Designing a nanobody against an MqsA family antitoxin

The target is a bacterial type II toxin-antitoxin system antitoxin of the MqsA family, or possibly one domain of it: MTCGICGETTTDGHVTVTLERGRTVAVFRGVPAQVCPQCGEEWVDGEDAKRLDAALAKLVEAGVQVDVRDYAAAA

Our starting nanobody and first reference, numbered sequentially along the chain, is: QVQLVESGGGLVQAGGSLRLSCAASGFDSGYNYSAWYRQAPGKEREWVAAIRWDTGITKYADSVKGRFTISRDNAKNTVYLQMNSLKPEDTAVYYCYVSNLERYWGQGTQVTVSA

Folding the sequences together gives this model.
Amino acid sequence: MTCGICGETTTDGHVTVTLERGRTVAVFRGVPAQVCPQCGEEWVDGEDAKRLDAALAKLVEAGVQVDVRDYAAAA
Amino acid sequence: QVQLVESGGGLVQAGGSLRLSCAASGFDSGYNYSAWYRQAPGKEREWVAAIRWDTGITKYADSVKGRFTISRDNAKNTVYLQMNSLKPEDTAVYYCYVSNLERYWGQGTQVTVSA
Repeated sequence: MTCGICGETTTDGHVTVTLERGRTVAVFRGVPAQVCPQCGEEWVDGEDAKRLDAALAKLVEAGVQVDVRDYAAAA
Repeated sequence: QVQLVESGGGLVQAGGSLRLSCAASGFDSGYNYSAWYRQAPGKEREWVAAIRWDTGITKYADSVKGRFTISRDNAKNTVYLQMNSLKPEDTAVYYCYVSNLERYWGQGTQVTVSA
């Protein structure tokens, strides 16, 4: 794809996404992303982003302080 | 209520230095990526520098490498851009940018470098 900010062609990759909300830190390994070789921005698909946000919300509601997991893509 | 507030812009002579600051507030989520972009009149927005919060790894556009330094202060939730050896072609509005799942832009701060 084309990086939405700098216009360079992105490359396929997998990235680690670290999210914090309140006292909760959640780390998701292996998230599919398009990586811009120029600016280093990581573009996570909208469906994956929604899944990550929902997972974080559940961890926050459950009072989890730290969670590290491998990301499971949709299927 | 996420707010990014840039400061430190202004007018400076070529060869001079400025330090831009981007103070972030209203965030309840962490950020993996912070960057500075700039846009001169009549030109497209250009990436300048980036820093990964989790690793501290920095990247720079070739046009600023060796002259600009991006850094952060986690205690202040602030990202800095130290700009040295400024040139007239560095004149632009500089925007702070942060991302993780959502993307946020500051309002911009003007930097003008006179010959």

Every structure and outcome here is computed, and none comes from a measurement.

Design 1. We begin in the binder's CDR3 with E102Y, replacing a glutamate that has no steady contact with the target. Predicted binding improves greatly, and this becomes the reference. Tyr102 hydrogen-bonds to Asp53 on a target helix, so the substitution probably turns an unfavorable pairing of acids into a useful bond. Elsewhere, binder Tyr33 and Trp47 gain contact with target Ile5, and Trp47 with Cys6, while binder Tyr37 and Trp105 lose touch with Ile5.

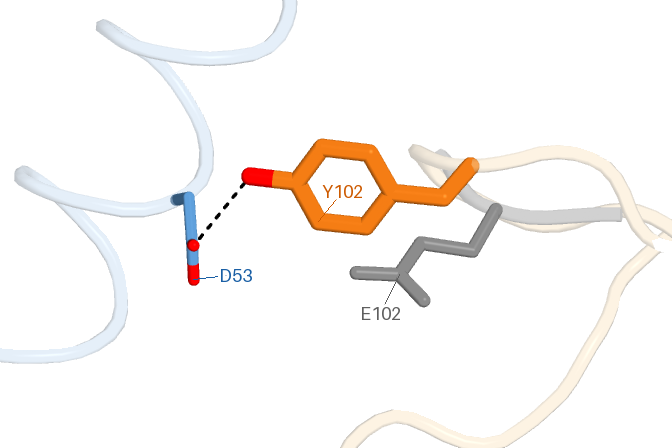
E102Y beside target Asp53, with the old side chain gray, the new one orange and target residues blue. Throughout, dashed lines are the polar contacts of just the one model drawn; the text follows the consensus of the predictions, so the two can differ.

Design 2. Next is S99K, at a CDR3 serine that hydrogen-bonds to target Glu41. With lysine introduced, predicted affinity falls sharply, and no reliable complex emerges. Lysine would complement the glutamate's charge, but it is probably too long for a place where serine already reaches its partner.

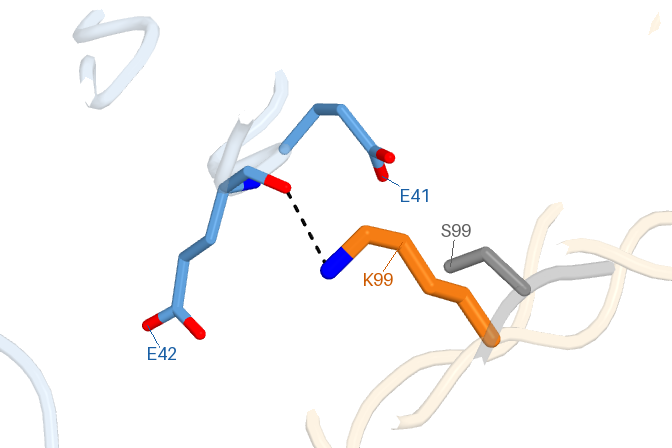
S99K with target Glu41 and Glu42.

Design 3. Now we pair D28W and N32D in CDR1. Asp28 makes a salt bridge and a backbone hydrogen bond with target Arg21, while Asn32 only grazes target Val17 and Thr18. Bearing both substitutions, the binder is predicted to bind far less strongly, and its placement is uncertain. Removing the salt bridge, adding bulk or introducing a charge at position 32 could each be responsible.

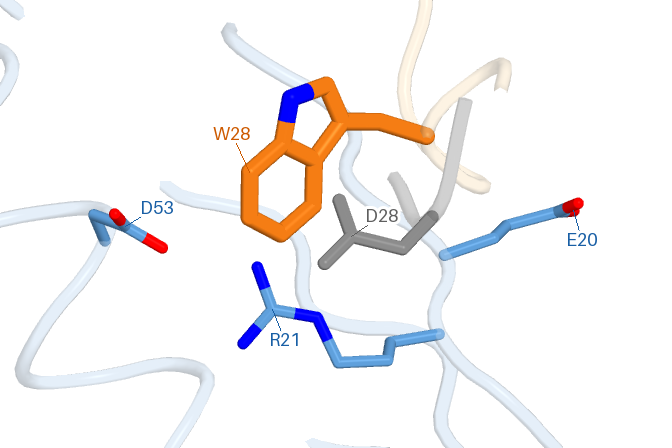
D28W laid onto the earlier pose, with target Glu20, Arg21 and Asp53.

Design 4. Y33N changes a CDR1 tyrosine that lies against target Ile5, Cys39, Gly40 and Glu41 and hydrogen-bonds to the Cys39 backbone. It is likely a major setback. The model gives no trustworthy arrangement, presumably because asparagine, though polar, has neither the ring's surface nor its reach.

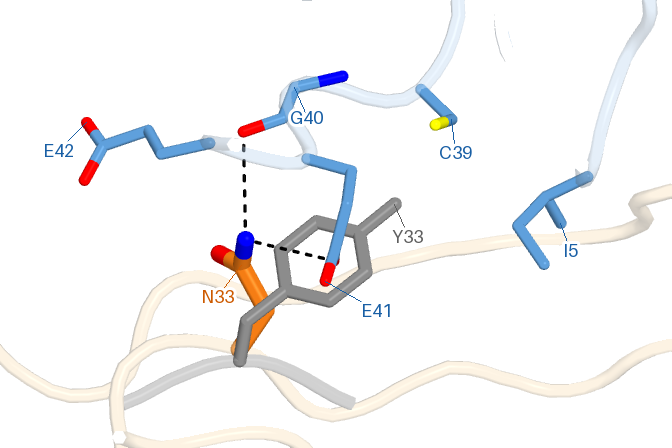
Y33N with target Ile5 and Cys39 through Glu42.

Design 5. Y33T puts threonine in place of that same tyrosine, over target Ile5 and Cys39 through Glu41. Predicted binding is much weaker than the reference's, again without a dependable complex. Threonine retains a hydroxyl, but probably holds it too close to the binder's backbone to do the same job.

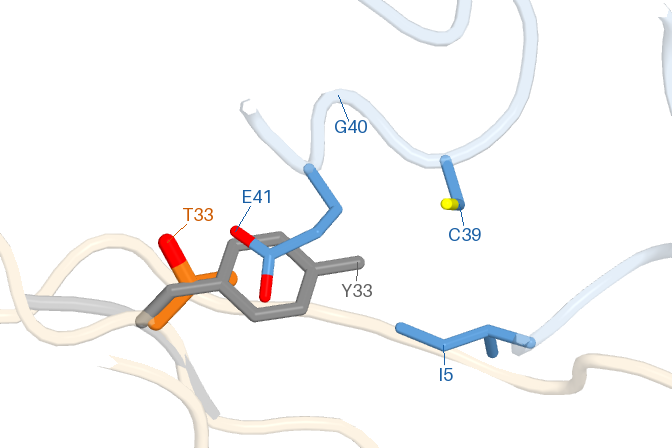
Y33T laid onto the earlier pose, with target Ile5, Cys39, Gly40 and Glu41.

Design 6. Back in CDR3, we combine L101W and Y102K. Leu101 nestles among target Leu19, Ala49, Leu52 and Asp53, and Tyr102 bonds to Asp53. With the pair introduced, computed affinity drops steeply, and the binder finds no convincing position. Tryptophan may crowd this largely hydrophobic site, or lysine may be a poor replacement for tyrosine; we cannot separate the two.

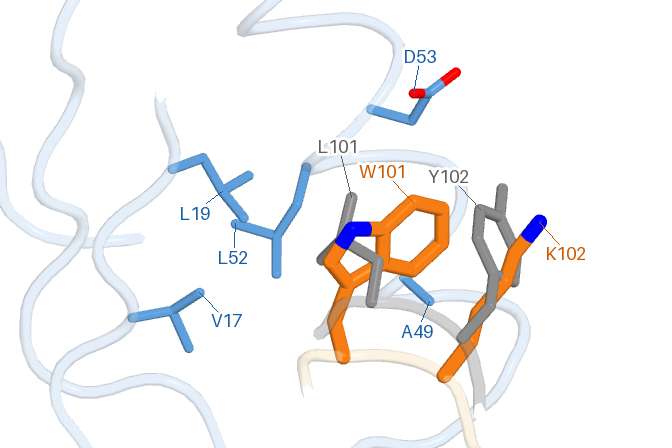
L101W and Y102K with target Val17, Leu19, Ala49, Leu52 and Asp53.

Design 7. Y97F removes just the hydroxyl from a CDR3 tyrosine that rests against target Ile5 and Glu41 and hydrogen-bonds to the latter. Bearing phenylalanine, the binder is expected to bind far less strongly, and no clear docking emerges. Since the ring remains, we can infer that the bond to Glu41 matters.

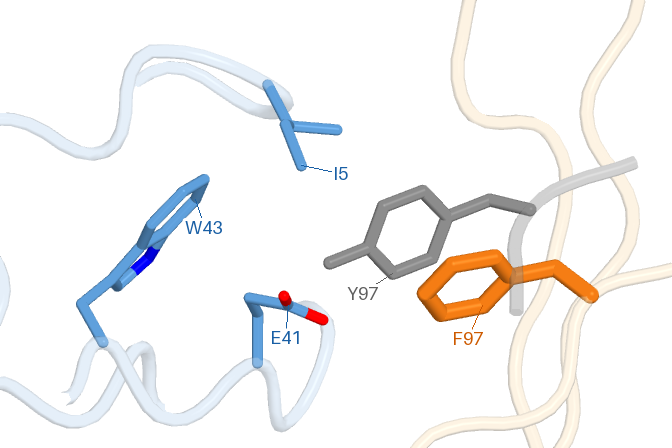
Y97F with target Ile5, Glu41 and Trp43.

Design 8. D28T and S29D change two CDR1 residues that engage target Arg21, Asp28 through its salt bridge and backbone bond, and Ser29 through a hydrogen bond. The pair is likely an improvement, and we carry both forward in the new reference. Thr28 makes no lasting contact, while Asp29 takes over the salt bridge. The acid may be better placed one residue along, although neither substitution is tested alone.

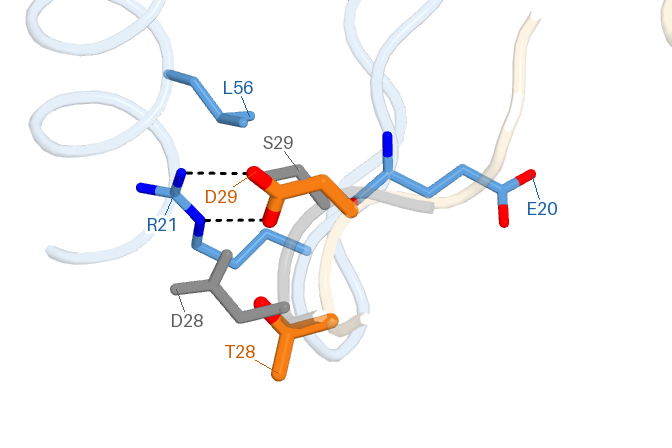
D28T and S29D with target Glu20, Arg21 and Leu56.

Design 9. I57T alters a CDR2 isoleucine with no persistent target contact. Predicted binding is essentially unchanged, so we keep the reference. Threonine stays clear of the target too, which probably explains the tolerance. A hydrogen bond from binder Arg45 to the target's Gly4 backbone disappears at little apparent cost.

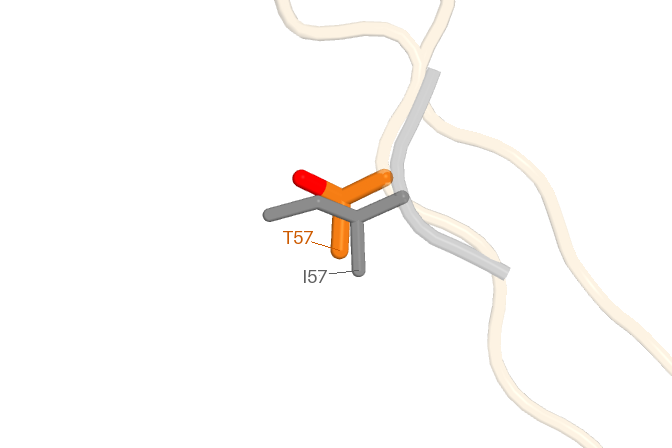
I57T, with no target residue close enough to draw.

Design 10. D29L replaces the aspartate that forms the salt bridge with target Arg21. With leucine introduced, predicted affinity falls a long way. Leu29 makes a backbone hydrogen bond with target Glu20 but cannot pair with a charge, a likely reason for the drop. The binder also loses the contacts of Arg45 with target Gly4 and Trp47 with Cys6, and the salt bridge from Arg52 to Glu41.

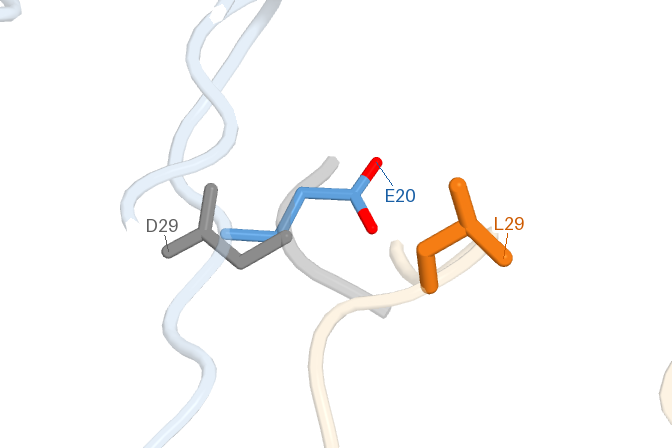
D29L near target Glu20, with the old binder laid onto the new pose.

Design 11. D29N swaps the same partner of target Arg21 for its neutral amide. Bearing asparagine, the binder is predicted to bind less strongly. Asn29 has a backbone bond with target Glu20 in place of the salt bridge, and binder Asn32 loses its hydrogen bond to the target's Thr18 backbone. With the shape nearly preserved, the missing charge is the likely cause.

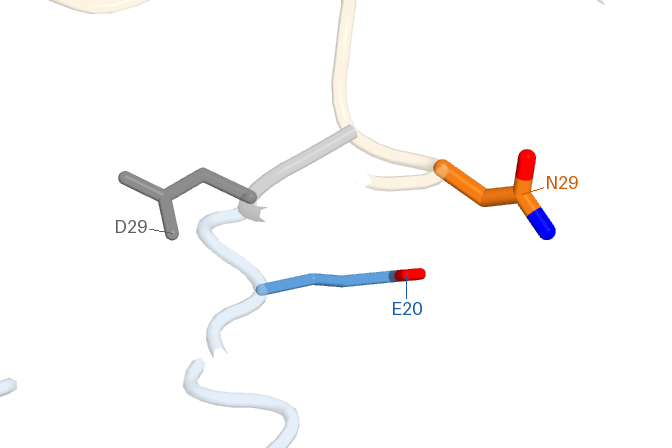
D29N near target Glu20, with the old binder laid onto the new pose.

Design 12. Y31I changes a CDR1 tyrosine that has no stable contact with the target. It is likely an improvement, and becomes our reference. Ile31 makes no steady contact either, but binder Asp29 now rests against target Arg21, and binder Gly30 gains a backbone-to-backbone hydrogen bond with Glu20. The benefit seems indirect, perhaps arising from a better loop shape.

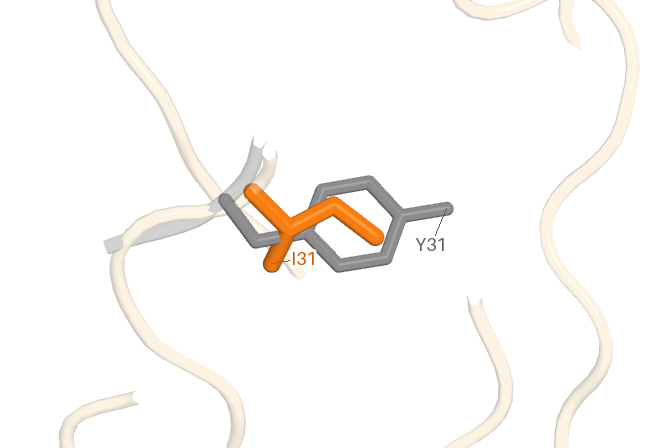
Y31I, with no target residue near enough to show.

Design 13. We now combine D29K, at the salt bridge with target Arg21, and L101W, at the leucine among target Leu19, Ala49, Leu52 and Asp53. Predicted binding is greatly weakened relative to the reference, and the complex cannot be modelled with confidence. Lysine could repel the arginine and tryptophan could overfill the leucine's site, but their effects are not isolated.

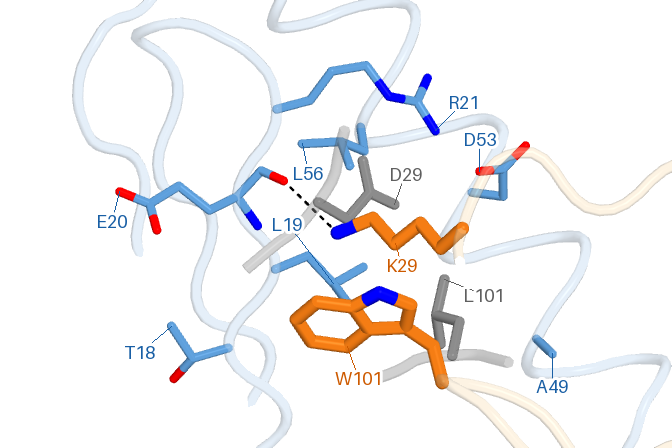
D29K and L101W with target Thr18 through Arg21, Ala49, Asp53 and Leu56.

Design 14. Y33L returns us to the tyrosine that covers target Ile5 and Cys39 through Glu41 and bonds to the Cys39 backbone. With leucine introduced, computed affinity falls. Leu33 touches only Glu41, and binder Lys59 loses contact with target Gly40. The decline is milder than with asparagine or threonine on an earlier reference, suggesting that hydrophobic bulk replaces part of what tyrosine offers.

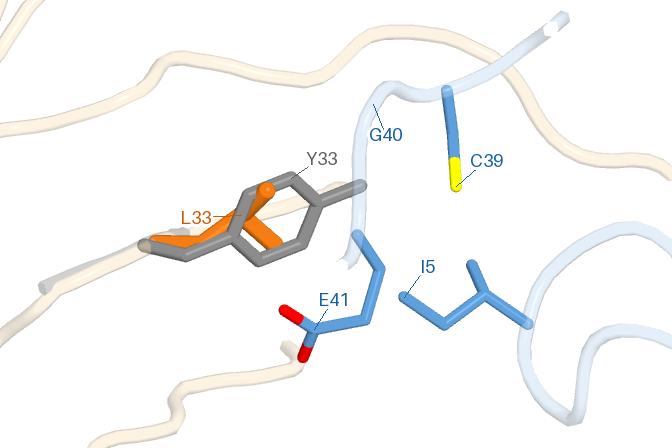
Y33L with target Ile5, Cys39, Gly40 and Glu41.

Design 15. Here G30N accompanies Y97W. Gly30 in CDR1 pairs its backbone with that of target Glu20, while Tyr97 contacts target Ile5 and bonds to Glu41. Bearing both, the binder is expected to bind much less strongly, with no settled position. A side chain at position 30 may disturb the loop, and tryptophan lacks the hydroxyl at 97; either could account for the result.

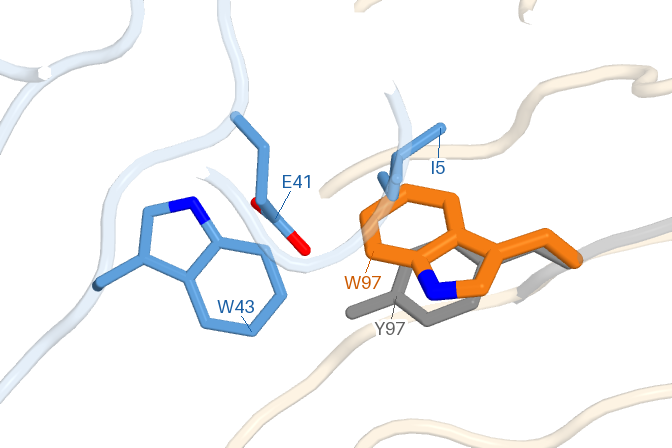
Y97W laid onto the earlier pose, with target Ile5, Glu41 and Trp43.

Design 16. D29N and Y33W together change the aspartate paired with target Arg21 and the tyrosine spanning target Ile5 and Cys39 through Glu41. They are likely a large setback, and yield no credible complex. D29N alone gave a smaller predicted loss on an earlier reference, so tryptophan may add to the damage, but it is never tested by itself.

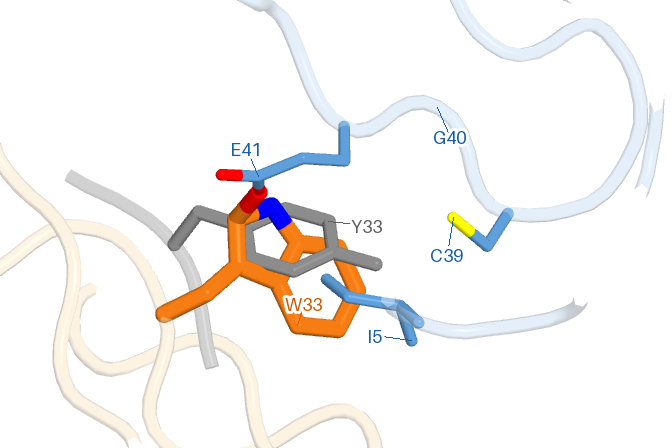
Y33W with target Ile5, Cys39, Gly40 and Glu41.

Design 17. D29A trims the aspartate that lies against target Arg21 and pairs with its charge. Predicted binding is far weaker than the reference's. Ala29 makes only a backbone-to-backbone bond with target Glu20, and binder Tyr33 loses contact with target Ile5. As with leucine and asparagine, losing the salt bridge is the likely explanation.

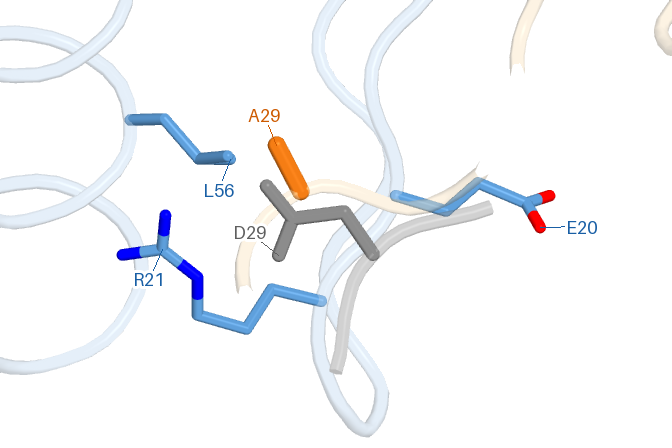
D29A with target Glu20, Arg21 and Leu56.

The best overall is design 12, which carries D28T, S29D, Y31I and E102Y. It has a confidently modelled interface and is predicted to bind far better than the starting nanobody.

Its sequence is: QVQLVESGGGLVQAGGSLRLSCAASGFTDGINYSAWYRQAPGKEREWVAAIRWDTGITKYADSVKGRFTISRDNAKNTVYLQMNSLKPEDTAVYYCYVSNLYRYWGQGTQVTVSA

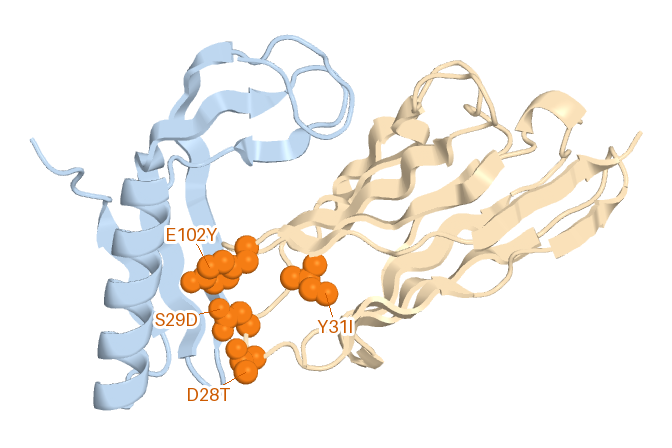
The whole final complex, with the target pale blue, the binder pale orange and side chains that differ from the start as orange spheres.

So what does this target want? Around its Ile5 and Cys39 through Glu41, the predictions favor tyrosines at binder positions 33 and 97, where the rings supply surface and the hydroxyls can form hydrogen bonds. They prefer a small serine to a long lysine at 99, facing target Glu41. Binder Arg52 and Arg103 supply positive charge to this acidic strand, while Trp47, Lys59 and Trp105 add nearby packing, though none of these is varied.

At target Arg21, the predictions favor aspartate at binder position 29, with Gly30 meeting the Glu20 backbone and isoleucine at 31 apparently helping indirectly. At the target helix, they favor tyrosine over glutamate at 102, opposite Asp53, beside Leu101 in its largely hydrophobic site.

They argue against neutralizing position 29, shrinking Tyr33 or removing the hydroxyl of Tyr97. Tryptophan at 28, 33, 97 or 101 also calls for caution, although each is seen only alongside another substitution.